Client: How does a small helical binder cover a site where greasy side chains lie among lysines and arginines? My target is a gammaproteobacterial 2,3-bisphosphoglycerate-dependent phosphoglycerate mutase.

Target: MKPLLQLVLLRHGQTLWNKQHRSTGWADVGLTEAGERQAREAGRALAAAGFQFDTFYSSQLHRAKATMEIVKSEMRCDASSILERWRLNERHIGAFEGLGPFAVVSKYGLRRFIQCQLCYDVSPPPLALDDARFPGNQERFAGIEAENWPRAESMKQTWLRVRPFWEGEIVPALRSRRRLLIVSHKNTLRLLLEAITGRPASFFDMLSVRACKPLVFELDDDLRPLRGYVVKRSPNG

Starting binder: MTKLEQEYAIAYAFVDFMDALENEYEFKTDGYDEPSPEYKKAKRQATKDYKKARKDFLKALKEYEKSNR

Consultant: It has to bury nonpolar surface without stranding charges. None of these binders has been made or assayed; all structures and binding effects are predictions. The binder has 69 residues, so every higher residue number belongs to the target.

Client: The first trial is I10V, in helix 1. What does I10 touch?

Consultant: The starting design has no reliable pose, so its contacts are unknown. Predicted affinity rises, and this becomes the parent, the best design so far. V10 rests against target L110, a suitably nonpolar partner, though that doesn't explain why the smaller residue helps.

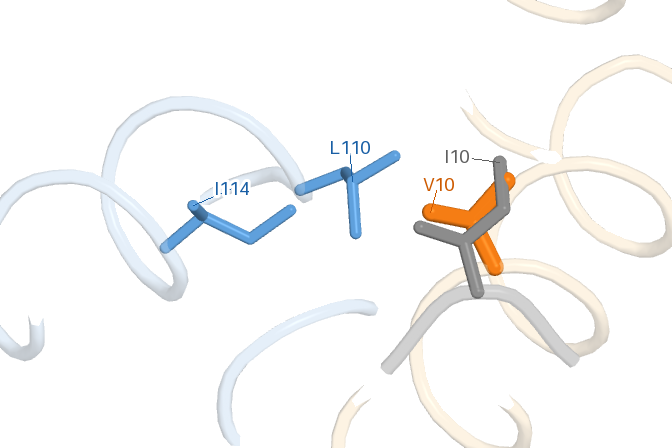
I10V near target L110 and I114, with the old side chain gray, the new one orange and target residues blue. Only one of the repeated predictions is pictured each time, with dashes for its possible hydrogen bonds; some don't hold up in repeat predictions, and the text doesn't count them.

Client: What about E22D, E26D and L61Q?

Consultant: Binder E22 forms salt bridges with K186 and R210, and E26 with R210 and K213; L61 grazes I114. The variant ranks lower, with no dependable pose. Aspartate may be too short for those bridges, but L61Q could also contribute.

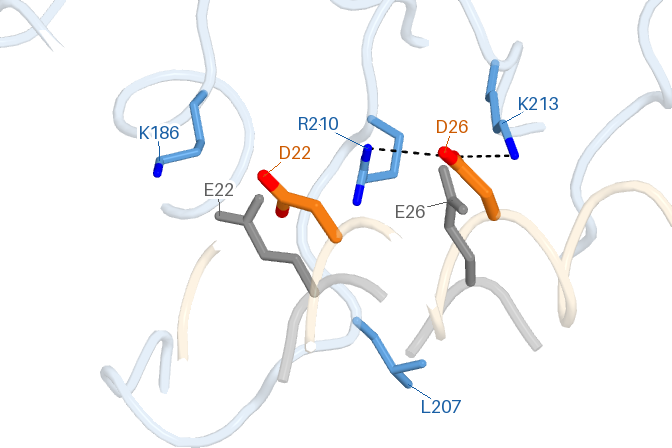
E22D and E26D near target K186, R210 and K213.

Client: And Y8N, V10H and E22M?

Consultant: Binder Y8 lies against F102, V105 and S106, V10 against L110, and E22 pairs with K186 and R210. Predicted affinity falls sharply, and the pose is again uncertain. Making nonpolar contacts polar while removing a paired charge is a plausible cause.

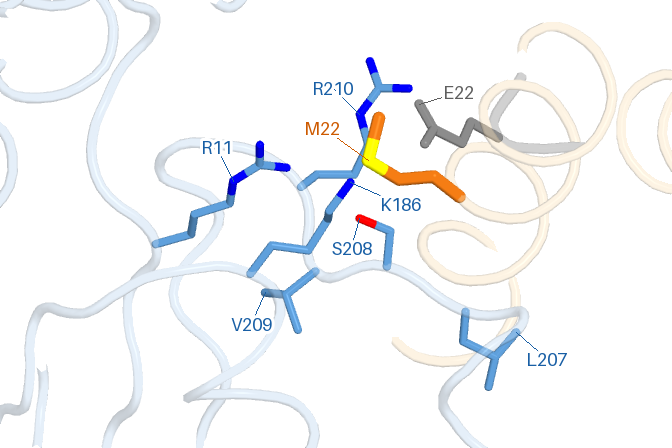
E22M near target R11, K186 and R210.

Client: What happens with D30F and D33E, in the binder's loop?

Consultant: D30 bridges to K213 and R233, and D33 to K232. The pair is predicted to strengthen binding and is carried forward. The pose shifts: F30 settles on F217 and the stretch from P225 to G228, making a backbone hydrogen bond with G228, while E33 has no lasting contact. Burying the ring probably outweighs the lost bridges, though neither mutation appears alone.

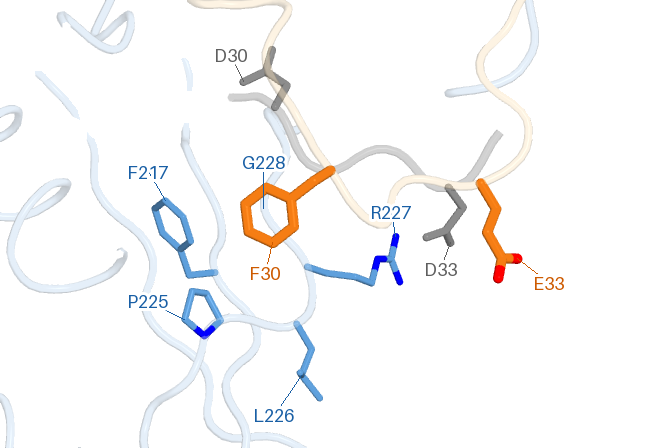
D30F and D33E near target F217, L226 and G228, with the old binder laid onto the new pose.

Client: Next, N23E with Y39D?

Consultant: Binder N23 hydrogen-bonds to R210, and Y39 leans on K232. Predicted affinity is higher, giving a new parent. Both acids form salt bridges with those same partners, suggesting that charge pairing helps. Binder G31 also gains a backbone hydrogen bond to V230, and Y32 packs there.

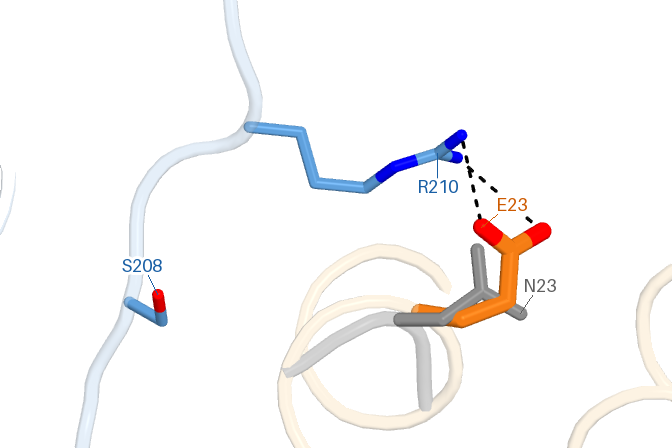
N23E near target S208 and R210.

Client: How do E26F and R54D fare?

Consultant: Binder E26 touches V230 and bridges R210 and K213; R54, in helix 2, lies on F204. Predicted affinity falls. F26 still meets R210 and V230 but cannot pair charges, and both D54 and binder F17 lose F204. Either site could be responsible.

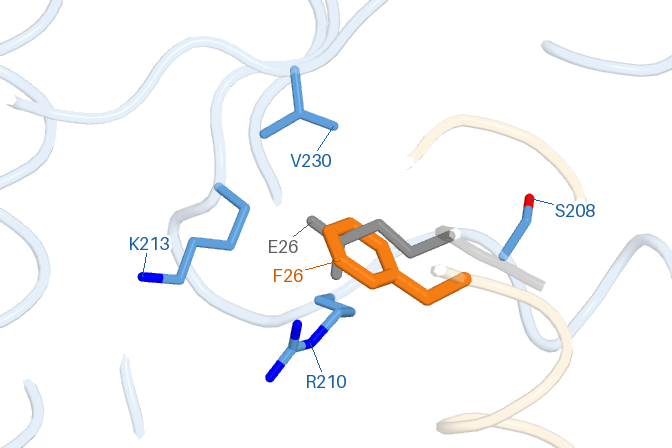
E26F near target R210, K213 and V230.

Client: What of Y8N, M18I and F27Y?

Consultant: Binder Y8 covers F102 and V105, M18 brushes L118 and M206, and F27 has no stable contact. This ranks much lower. N8 keeps only F102, I18 grazes L118, and Y27 stays unengaged. Binder Y12 also loses F102, and F17 loses F204, so thinner aromatic packing may be the cost.

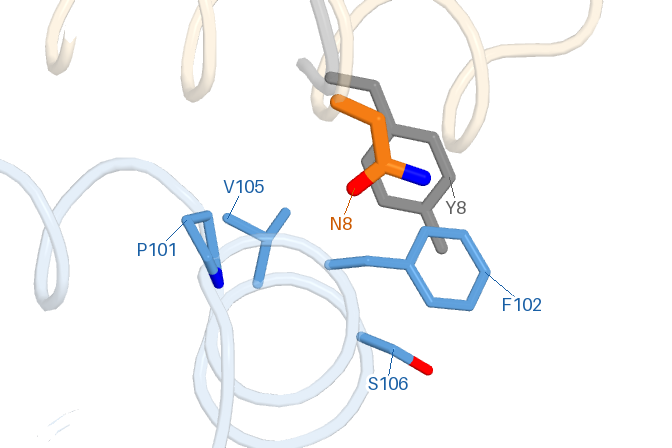
Y8N near target F102, V105 and S106.

Client: Suppose we take K28R and R54E?

Consultant: Binder K28 pairs with D205, and R54 rests on F204. These mutations are predicted to weaken binding. R28 only skims D205 and M206, and E54 and F17 both lose F204. Keeping a charge apparently doesn't guarantee keeping its salt bridge.

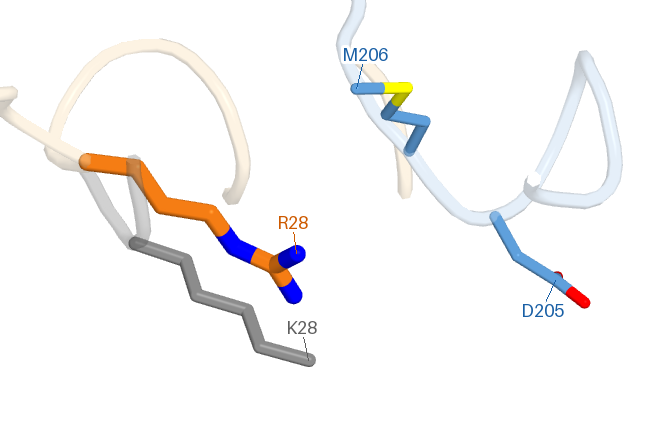
K28R near target D205 and M206.

Client: And Y8N together with E26F?

Consultant: In the parent, Y8 covers F102 and V105, and E26 bridges R210 and K213. Predicted affinity is lower. N8 gives up V105, and F26 keeps some packing without the bridges. Both losses plausibly count.

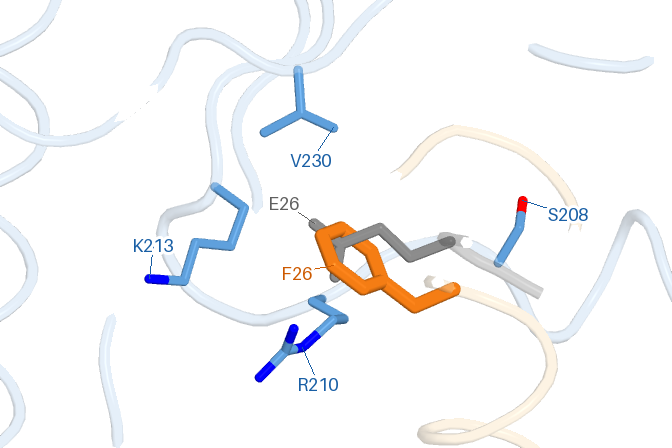
E26F near target S208, R210 and K213.

Client: What about E26W, R54W and F57I?

Consultant: Besides E26's bridges, this involves binder R54 on F204 and F57 on I114. Predicted affinity falls steeply. W26 touches R210 and V230, but neither W54 nor I57 holds a contact. Hydrophobic bulk seems a poor substitute for charge and fit.

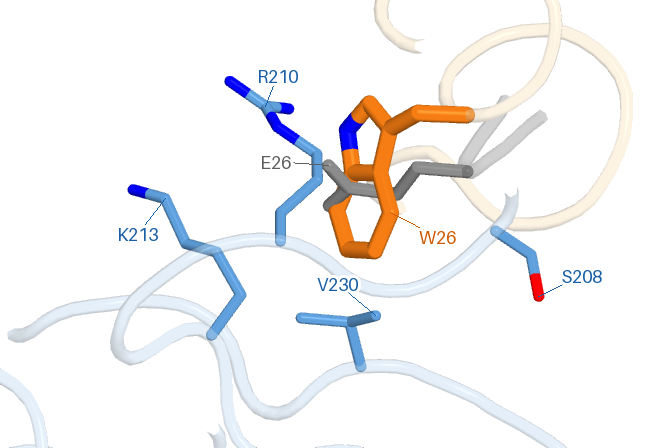
E26W near target R210, K213 and V230.

Client: How about F14Y and E33Q?

Consultant: Binder F14 nestles among F113, I114, Q117 and L118; in this parent, E33 touches Y229 and bridges R227. The design ranks lower. In a shifted pose, Y14 hydrogen-bonds to Q117 but loses L118, and Q33 trades its bridge for a hydrogen bond to G228's backbone. The new bonds apparently don't repay the losses.

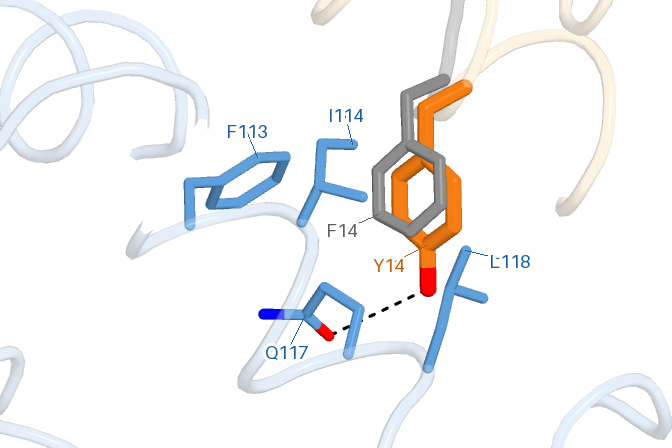
F14Y near target F113, Q117 and L118.

Client: And F14V with F57M?

Consultant: F14 occupies that same patch, and binder F57 shares I114 with it. Predicted affinity is far lower, and no trustworthy pose emerges. Removing both rings probably leaves the patch poorly covered.

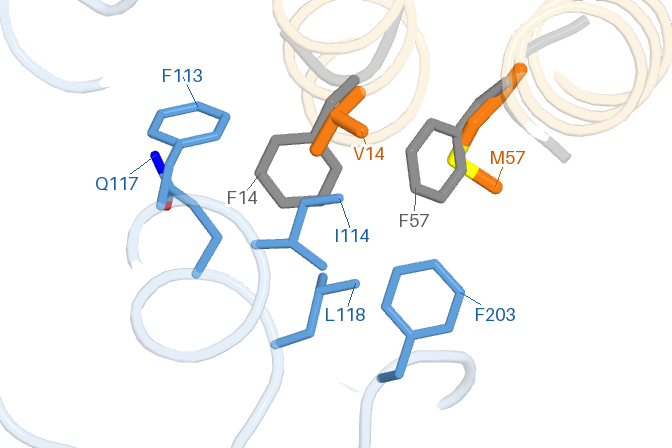
F14V and F57M near target F113, I114 and L118.

Client: What do F30W and F57Y do?

Consultant: Binder F30 contacts L215, F217, G228 and Y229, while F57 sits on I114. The pair is predicted to weaken binding. W30 reaches L207 but loses L215 and Y229, and Y57 only brushes I114. Larger, more polar rings may fit these spots less well.

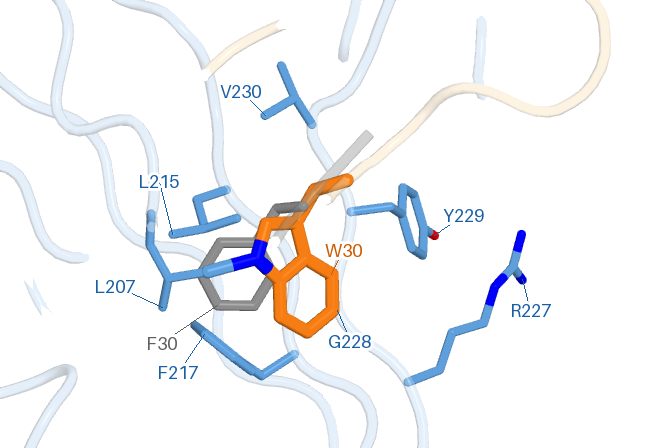
F30W near target L207, F217 and Y229.

Client: What about F17I and R54A?

Consultant: Both binder residues lie against F204. Predicted affinity falls a long way. I17 touches F203 instead, and A54 has no steady partner, so uncovering F204 is a likely reason.

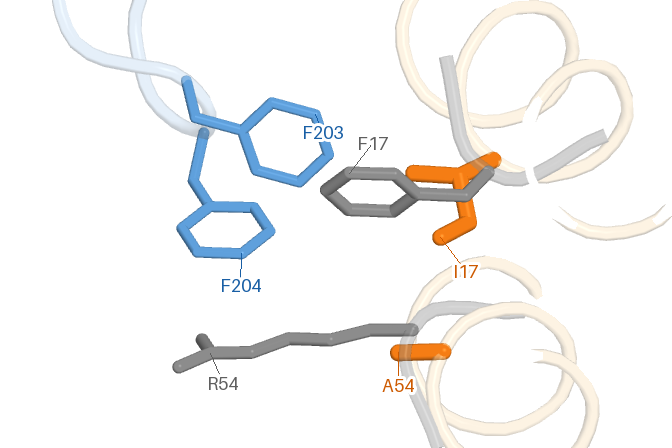
F17I and R54A near target F203 and F204.

Client: And M18D, Y25R and D39N?

Consultant: Binder M18 skims L118 and M206, Y25 packs against M206 and L207, and D39 pairs with K232. Predicted affinity rises, and this becomes the parent. D18 bridges K186 and R190, while R25 keeps the packing and hydrogen-bonds to the backbones of F204 and M206. Together these probably outweigh the bridges lost at binder positions 39 and 23.

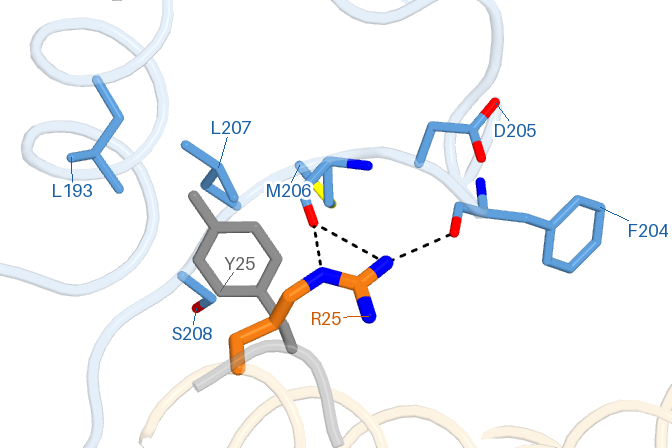
Y25R near target F204, M206 and L207.

Client: What happens with Y32P and E33F?

Consultant: Binder Y32 now rests on Y229, and E33 has no persistent contact. This ranks far lower. Neither new residue engages the target, and D18 loses R190. Proline removes the ring's packing and may distort the loop.

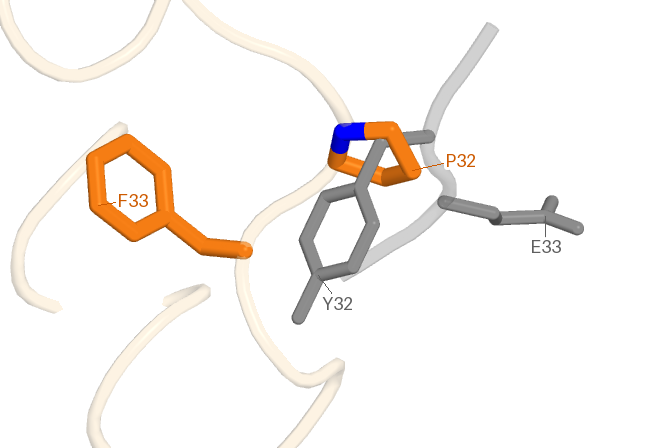
E33F and Y32P, with the old binder laid onto the new pose and no target residue close enough to draw.

Client: And E33F alone?

Consultant: Again, the glutamate has no steady partner. Predicted affinity is lower, though less so than with Y32P, which suggests that proline adds its own penalty. F33 finds no partner either, so local contacts don't explain the drop; farther off, binder F14 loses I114 and D18 loses R190.

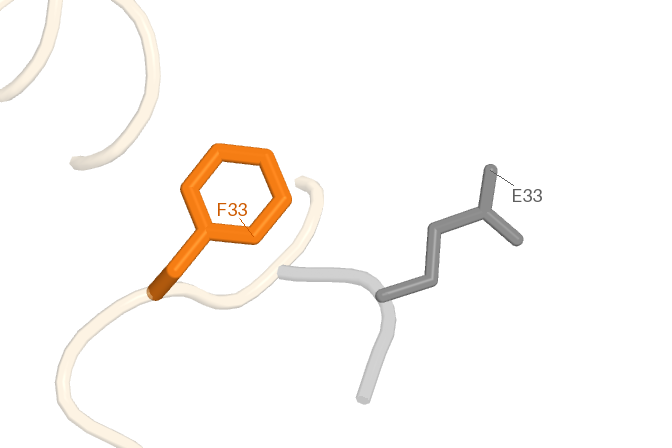
E33F, with the old binder laid onto the new pose and no target residue close enough to draw.

Client: Which design comes out best?

Consultant: The one carrying I10V, M18D, N23E, Y25R, D30F, D33E and, by way of aspartate, Y39N. It ranks far above the start, with a confidently predicted interface.

Final binder: MTKLEQEYAVAYAFVDFDDALEEEREFKTFGYEEPSPENKKAKRQATKDYKKARKDFLKALKEYEKSNR

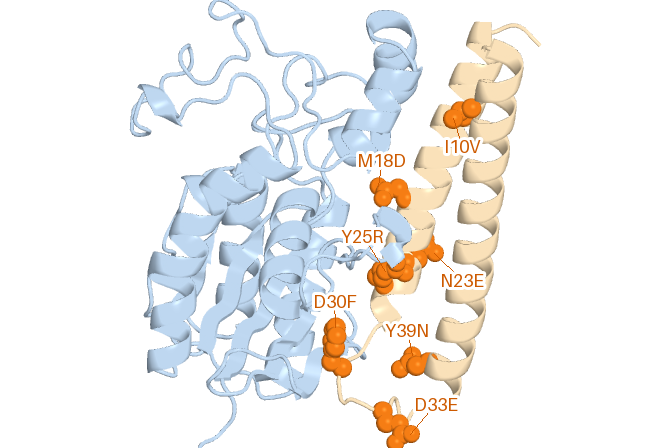
The final complex, target pale blue and binder pale orange, with side chains that differ from the start as orange spheres.

Client: So what does this target want?

Consultant: The predictions favor rings over its nonpolar patches: binder Y8 and Y12 on F102, F14 and F57 around I114, and F17 on F204, helped by R54's long chain. Compact V10 suits L110. In the loop, they favor F30 against F217, with its backbone bond to G228, and Y32 on Y229.

The basic residues call for acids: binder D18 and E22 facing K186 and R190, and E26 facing R210 and K213. Binder R25 supplies hydrogen bonds to the target's backbone nearby.

Most mutations come in groups, so individual assignments are tentative. Still, the predictions argue against shortening or neutralizing the glutamates at 22 and 26, shrinking or enlarging the interface rings, replacing R54, or putting proline at 32 or phenylalanine at 33.